Engineer: The target is an insect (Neoptera) acylphosphatase: MPKECSNAKLVVLEKESPTHSDEQSENTATMASREIIHVEFEVYGKVQGVFFRKNTVDQASKLKLKGWCMNTPSGTVKGAMEGDAASIREMKHWLANVGSKMSRIDKAEFRNEKSISTFTFPNFSVRH

The starting design is an 85-residue minibinder: QRYREELRRELYRLYRLKRQGASREEGERQIRRIYRLLRRLAGGRISLRYYGLLPYYFFEVDDSEEDFEELVRYQIRVVEERRRQ

Computed backbone of the complex, before any changes:
């Protein structure tokens, strides 16, 4: 589901037939101008012992985000994430309102949001 | 305390069943056994959200041992909290 948002940079031309060449004719110039958003997060609630970090990694990878998450001694999950603005917006919604199946999210905080020119993390992973 | 060891043992039995590819029926039987143990140790009712965690783990989660140990520590914490009340 999150894949359909940013993957679809297609201009819909009302054509009914698949236009596989559309994907080939789109150039990378538009994509080269995209900024990368960096933001840090902390999620409060019943978020430890319910596979929250595993699901965070899975969701972030699906959205092509890079970063990390970890459990804190105070019972929260914190981390950082980097990616395009649409994916970051979608991940914020997921962290604040969805989470893992068995979690209860009381709140999610986001801070230190900024634009950066290149990714600082190679993937999205759990830190210990 | 002896109950932590008993609970840990029963939870790791579920872990081994999952790793061995045990049948749905075998998994459900062990989950019910753990729930009976949890009710006995905690002296009362456990929230409905809590009852969904073991089936979710067993049938839906792709495994890592670290995630399972976190589940074990969580279950022990719940029992400890209930026993203090």
């Amino acid at each position: 589901m999150p894949k359909e948002c940013s993957n679809a940079k297609l201009v819909v031309l009302e054509k009914e037939s698949p236009t596989h060449s559309d994907e080939q004719s789109e150039n990378t110039a538009t994509m080269a101008s995209r900024e990368i958003i960096h933001v840090e997060f902390e999620v409060y609630g019943k978020v430890q012992g319910v596979f929250f970090r595993k699901n965070t990694v899975d969701q972030a990878s699906k959205l092509k985000l890079k970063g990390w998450c970890m459990n804190t001694p105070s019972g929260t999950v914190k981390g950082a994430m980097e990616g395009d603005a649409a994916s970051i917006r979608e991940m914020k919604h997921w962290l604040a309102n969805v989470g893992s199946k068995m979690s209860r999210i009381d709140k999610a905080e986001f801070r230190n949001e900024k634009s950066i020119s290149t990714f600082t993390f190679p993937n999205f992973s759990v830190r210990h | 305390q002896r109950y932590r060891e008993e609970l840990r043992r029963e939870l790791y039995r579920l872990y081994r069943l999952k790793r061995q590819g045990a049948s749905r029926e075998e998994g459900e039987r062990q989950i019910r056994r753990i729930y009976r143990l949890l009710r006995r140790l905690a002296g009362g009712r456990i929230s409905l959200r809590y009852y969904g965690l073991l089936p979710y783990y067993f049938f839906e989660v792709d495994d890592s041992e670290e995630d399972f140990e976190e589940l074990v520590r969580y279950q022990i914490r719940v029992v400890e909290e209930r026993r203090r009340q």

Where do they meet?

Analyst: The site centers on the target's Q48 to F51 loop and helical R53 to N55, with K46, N71, S100 to M102 and H128 around them. The binder's L53, Y56 and Y57 in helix 3, V61 in the following loop, and D67 and L71 in helix 4 surround target F51. All structures and binding effects here are computed predictions, not measurements.

Engineer: What happens with R49Y, L53I and E60D in helix 3, plus Y74W in helix 4?

Analyst: Predicted binding is reduced, so the parent, meaning the best design so far, stays. In it, R49 hydrogen-bonds to the target's S103 backbone, L53 lies against target V50, F51 and M102, E60 pairs with target K101, and Y74 covers target G49. The variant cannot be placed reliably, and no single substitution can be blamed.

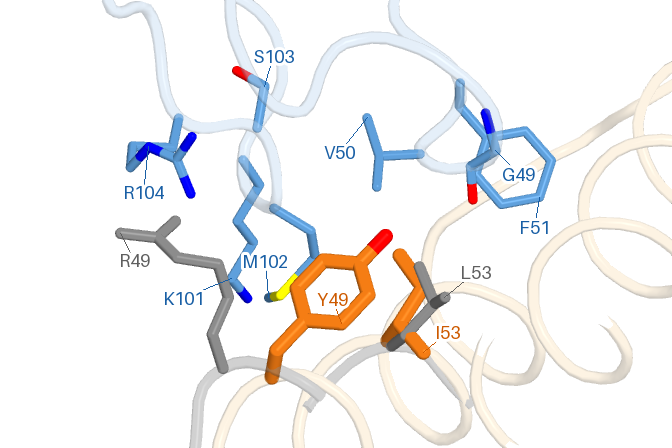
L53I and R49Y, overlaid on the parent's pose near target V50, F51, M102 and S103, with old side chains gray, new ones orange and target residues blue. In every panel, a dashed line is a polar contact in that particular model; the discussion ignores those that don't recur across predictions.

Engineer: And L71Y with Q75F, both in helix 4?

Analyst: The pair is expected to hurt. Binder L71 rests on target F51, while Q75 has no lasting contact. Two aromatic rings may be too bulky here, but the variant's position is too uncertain to tell.

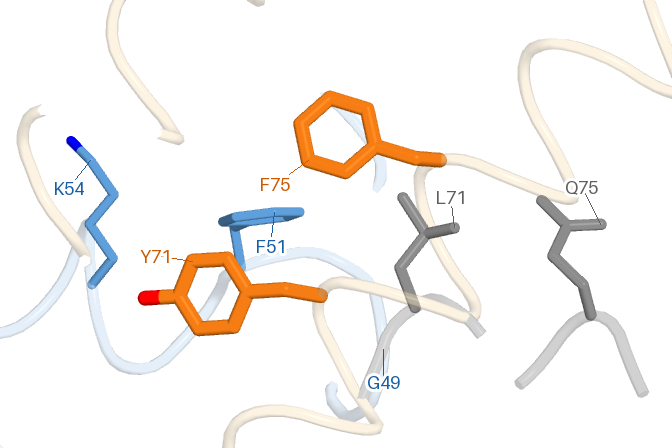
L71Y and Q75F, with target G49, F51 and K54.

Engineer: What about L53Y in helix 3 and E66L in helix 4?

Analyst: This variant is predicted to bind worse and has no dependable pose. Tyrosine may crowd the spot where leucine meets target V50, F51 and M102, and L66 cannot make the glutamate's hydrogen bond to target H128. Either could be responsible.

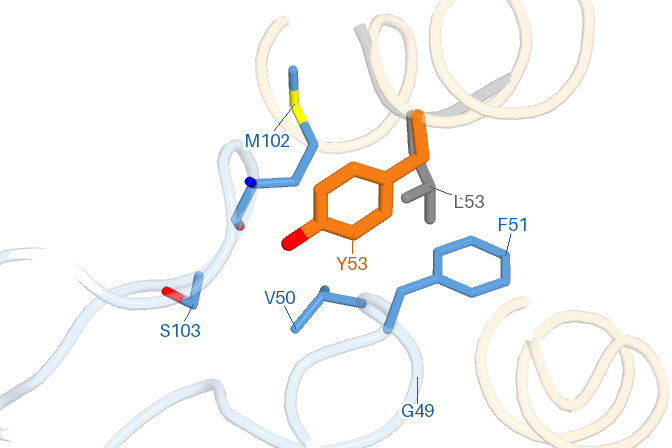
L53Y, overlaid on the parent's pose beside target V50, F51 and M102.

Engineer: How do L38M, G52D, E66D and L71M fare together?

Analyst: Predicted binding is improved, and all four enter the parent. In helix 3, D52 leans on target M102, which glycine only grazed. D66 still touches target H128 without the hydrogen bond, M71 stays on target F51, and M38 in helix 2 has no stable contact. Elsewhere, binder D67 gains a salt bridge to target R53, while R49 loses its backbone bond and sits near the target's similarly charged K46. The credit cannot be divided.

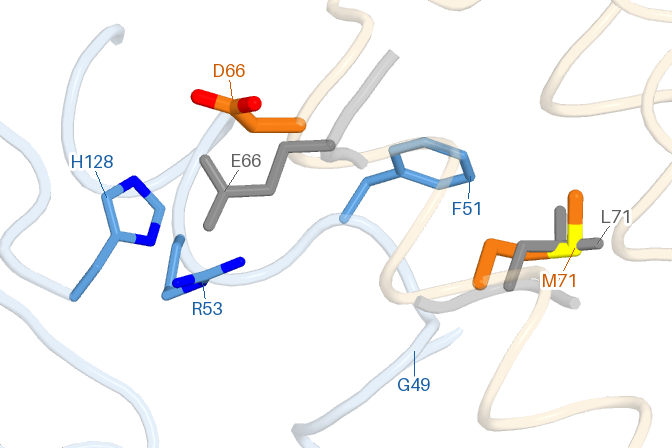
E66D and L71M, with target F51, R53 and H128.

Engineer: What does D67N do in helix 4?

Analyst: It is predicted to be deleterious. The aspartate touches target F51 and pairs with target R53. Asparagine is similar in size but neutral, which suggests that the charge matters, though the variant's contacts are uncertain.

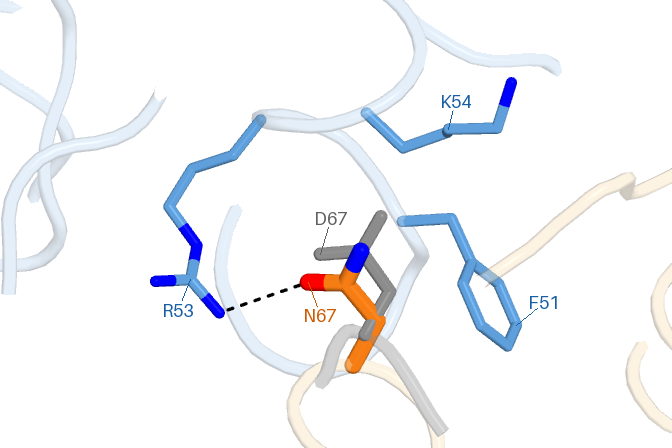
D67N, with target F51, R53 and K54.

Engineer: And E70M, a turn further along?

Analyst: Predicted binding is reduced, with no clear placement. Binder E70 lies against target Q48 and G49, hydrogen-bonds to the target's G49 backbone and N71, and pairs with its R53. Methionine probably cannot satisfy such polar partners.

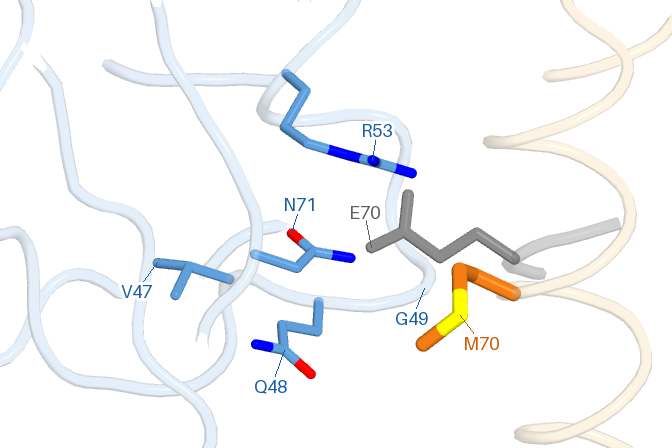
E70M, with target Q48, G49, R53 and N71.

Engineer: The next step combines Y15R, E28L, D52N and D66E. What comes of it?

Analyst: Predicted binding is essentially unchanged, so the parent stays. Positions 15 and 28, in helices 1 and 2, have no lasting target contact, and N52 meets target M102 as aspartate does. E66 adds a hydrogen bond to target H128 and a salt bridge to target R53, and binder R49 no longer sits close to target K46. Better-looking contacts bring no net gain here.

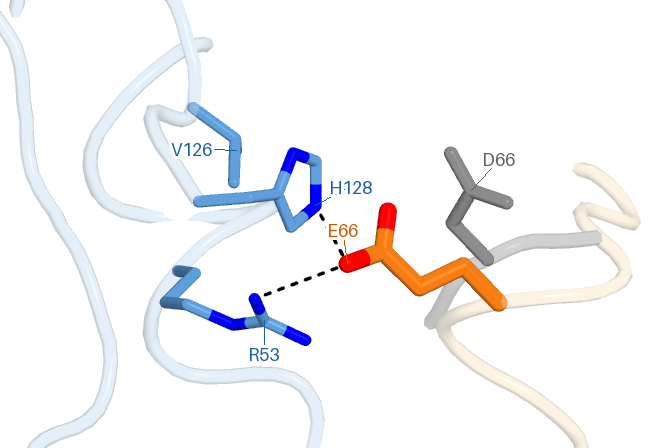
D66E, with target R53, V126 and H128.

Engineer: What about S64K, in the loop between helices 3 and 4?

Analyst: It is expected to hurt. Serine just brushes target K54, whereas lysine finds no regular partner, and binder D66 loses touch with target H128. Repulsion from the target's positive patch may shift the loop.

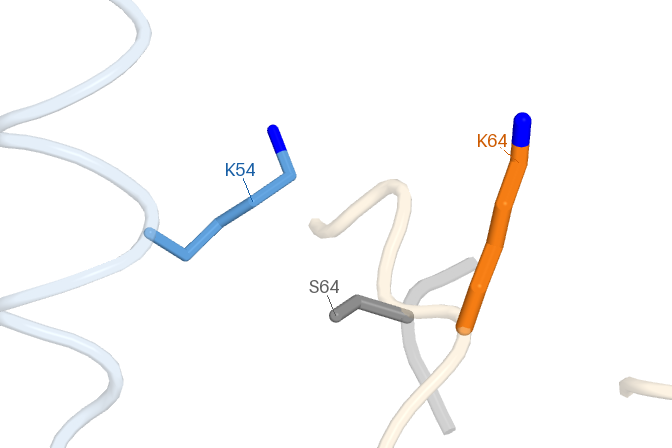
S64K, with target K54.

Engineer: And Y57F in helix 3?

Analyst: The variant is predicted to bind worse. Binder Y57 rests on target F51, and phenylalanine keeps the ring, yet no reliable pose emerges. The contacts do not explain why the hydroxyl matters.

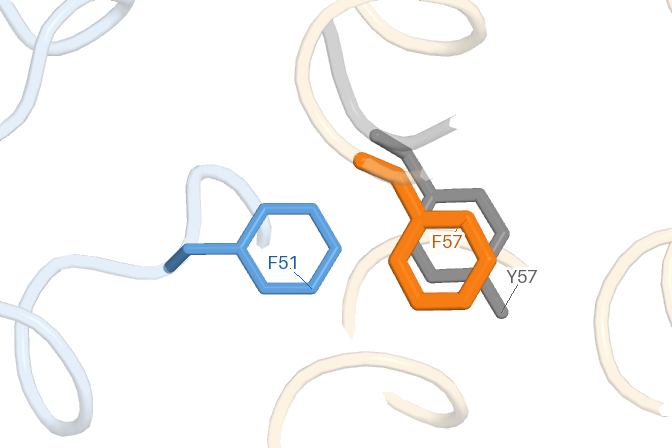
Y57F, with target F51.

Engineer: How does R49Y do alongside E70S?

Analyst: The pair is expected to help and is carried forward. Y49 removes a positive charge near target K46, lies against target M102 and hydrogen-bonds to its backbone. S70 gives up the glutamate's packing and salt bridge but keeps the hydrogen bonds to target G49 and N71. Neither substitution is isolated, and R49Y also belongs to the discarded first step, so its company seems to matter.

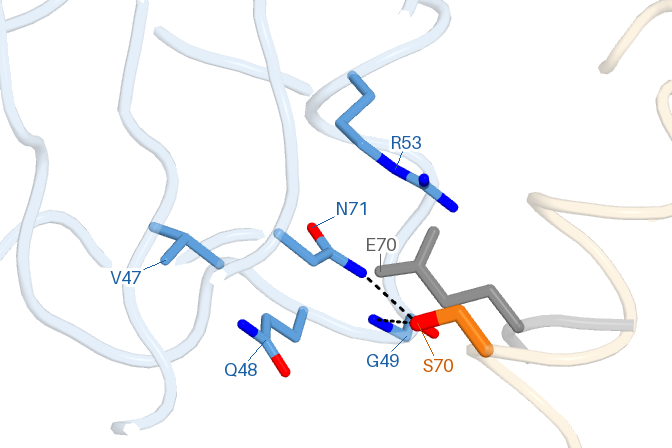
E70S, with target G49, R53 and N71.

Engineer: What does L48R do in helix 3?

Analyst: It is predicted to be beneficial and joins the parent. Neither side chain keeps contact with the target, so the interface offers no direct explanation.

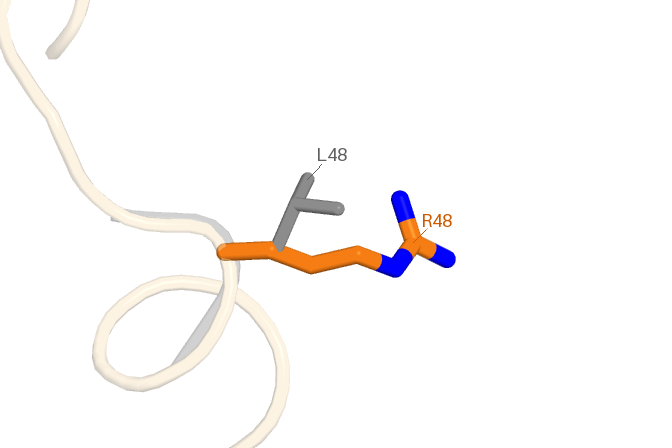
L48R, with no target residue near enough to show.

Engineer: And Y50W with E60L, in the same helix?

Analyst: Predicted binding is sharply reduced. Either ring at binder position 50 only skims target K46. Leucine at 60 trades the salt bridge to target K101 for a glancing touch. That is the likelier cause, although the two are not separated.

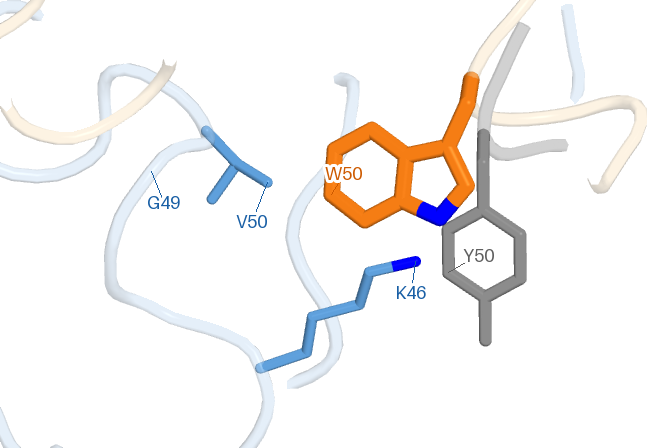
Y50W, with target K46, G49 and V50.

Engineer: What about Y74R in helix 4?

Analyst: It is predicted to be deleterious. Arginine still touches target G49 and adds a hydrogen bond to the target's Q48 backbone, while binder E60 gains packing against target K101. These contacts do not account for the loss. Perhaps a flat ring covers the glycine better, or another positive charge is unwelcome.

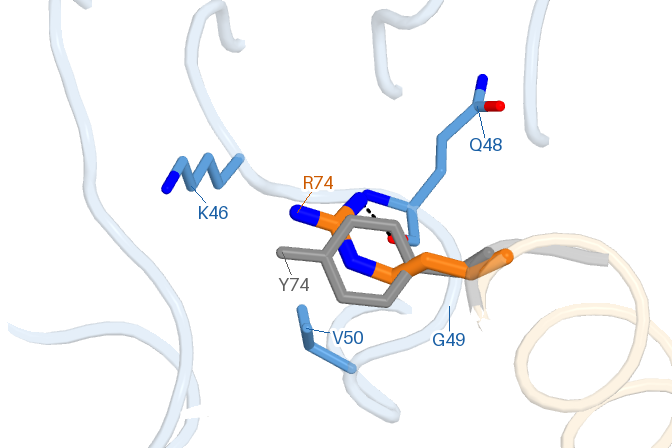
Y74R, with target K46, Q48, G49 and V50.

Engineer: How does Y56F fare in helix 3?

Analyst: The variant is predicted to bind far worse. The ring still sits against target F51, K101 and M102, but the hydrogen bond to target N55 disappears. Only the hydroxyl is removed, so that bond appears to matter greatly.

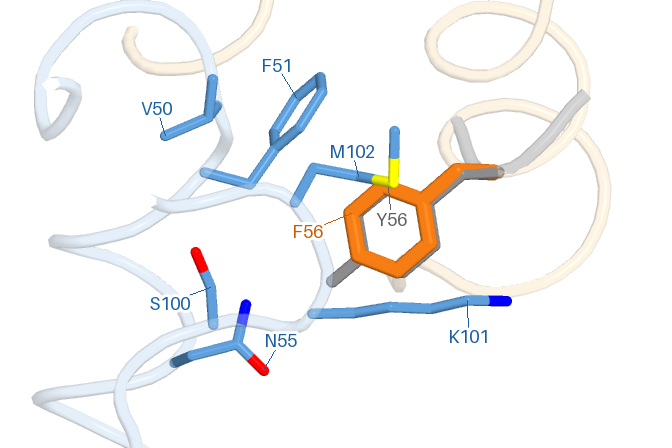
Y56F, with target F51, N55, K101 and M102.

Engineer: And S70D with Q75I in helix 4?

Analyst: Predicted binding is improved, and both are kept. D70 retains the hydrogen bonds to the target's G49 backbone and N71, and restores packing on G49 and the salt bridge to target R53. Position 75 has no persistent contact either way. The aspartate is the plausible contributor, though isoleucine may play a part.

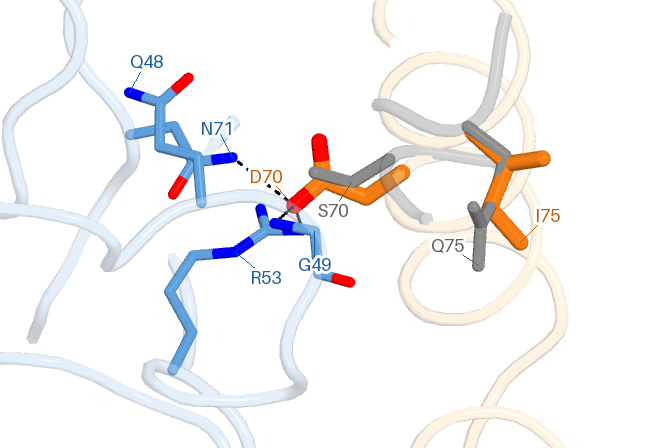
S70D and Q75I, with target G49, R53 and N71.

Engineer: What happens with D52N and D70N?

Analyst: They are expected to hurt badly, and the variant has no trustworthy placement. In the parent, D52 only grazes target M102, while D70 engages target G49, R53 and N71. D52N appears in the earlier neutral step, so suspicion falls on D70N. Lost charge may not be the whole reason, since neutral serine is tolerated there. The amide may also fit the hydrogen bonds poorly.

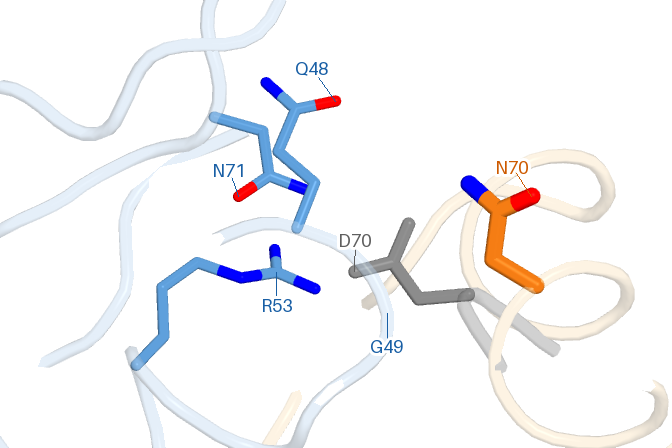
D70N, with target G49, R53 and N71.

Engineer: What about P55L in helix 3?

Analyst: Predicted binding is greatly improved, and the variant becomes the parent. Neither residue holds a contact with the target. Proline lacks the backbone NH that a helix uses for hydrogen bonding, so leucine may steady the stretch that presents binder L53, Y56 and Y57.

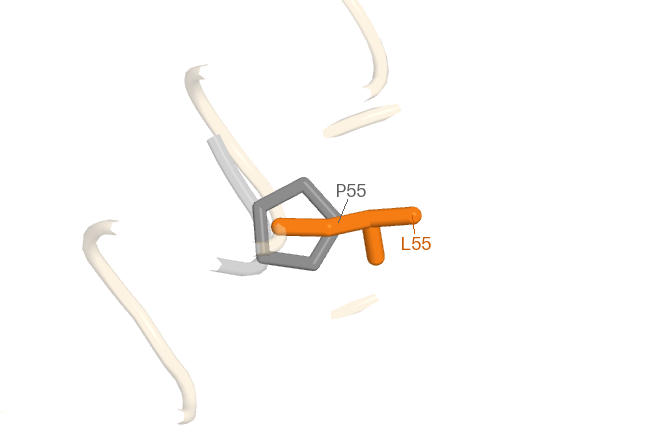
P55L, with no target residue near enough to show.

Engineer: Which design is best overall?

Analyst: The one carrying L38M, L48R, R49Y, G52D, P55L, E66D, E70D, L71M and Q75I, which is predicted to bind far better than the start, with a confidently modelled interface: QRYREELRRELYRLYRLKRQGASREEGERQIRRIYRLMRRLAGGRISRYYYDLLLYYFFEVDDSEDDFEDMVRYIIRVVEERRRQ

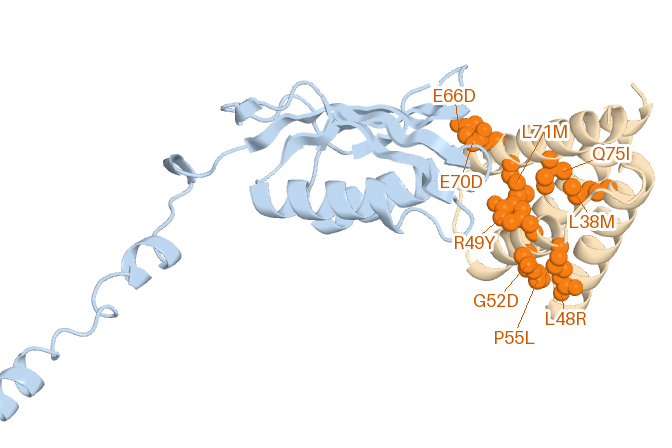
The final complex, with the target pale blue, the binder pale orange and side chains that differ from the start as orange spheres.

Engineer: So what does this target want from a binder?

Analyst: The predictions favor nonpolar and aromatic side chains around target V50, F51 and M102, supplied by binder L53, Y56, Y57, V61 and M71. They favor tyrosine over phenylalanine at 57 and especially at 56, whose hydroxyl reaches target N55. Binder Y49 covers target K46 and M102, and Y74 covers target G49 and V50.

Around this patch, they favor acids facing the target's positive charges: binder E60 for K101, and D67 and D70 for R53, with position 70 also hydrogen-bonding to target G49 and N71. Leucine is preferred to proline within helix 3, even without a target contact.

They disfavor neutralizing binder D67, methionine at 70, and positive side chains at 64 or 74. Less certainly, because other substitutions come with them, they also disfavor replacing L53 or E60, or putting asparagine at 70.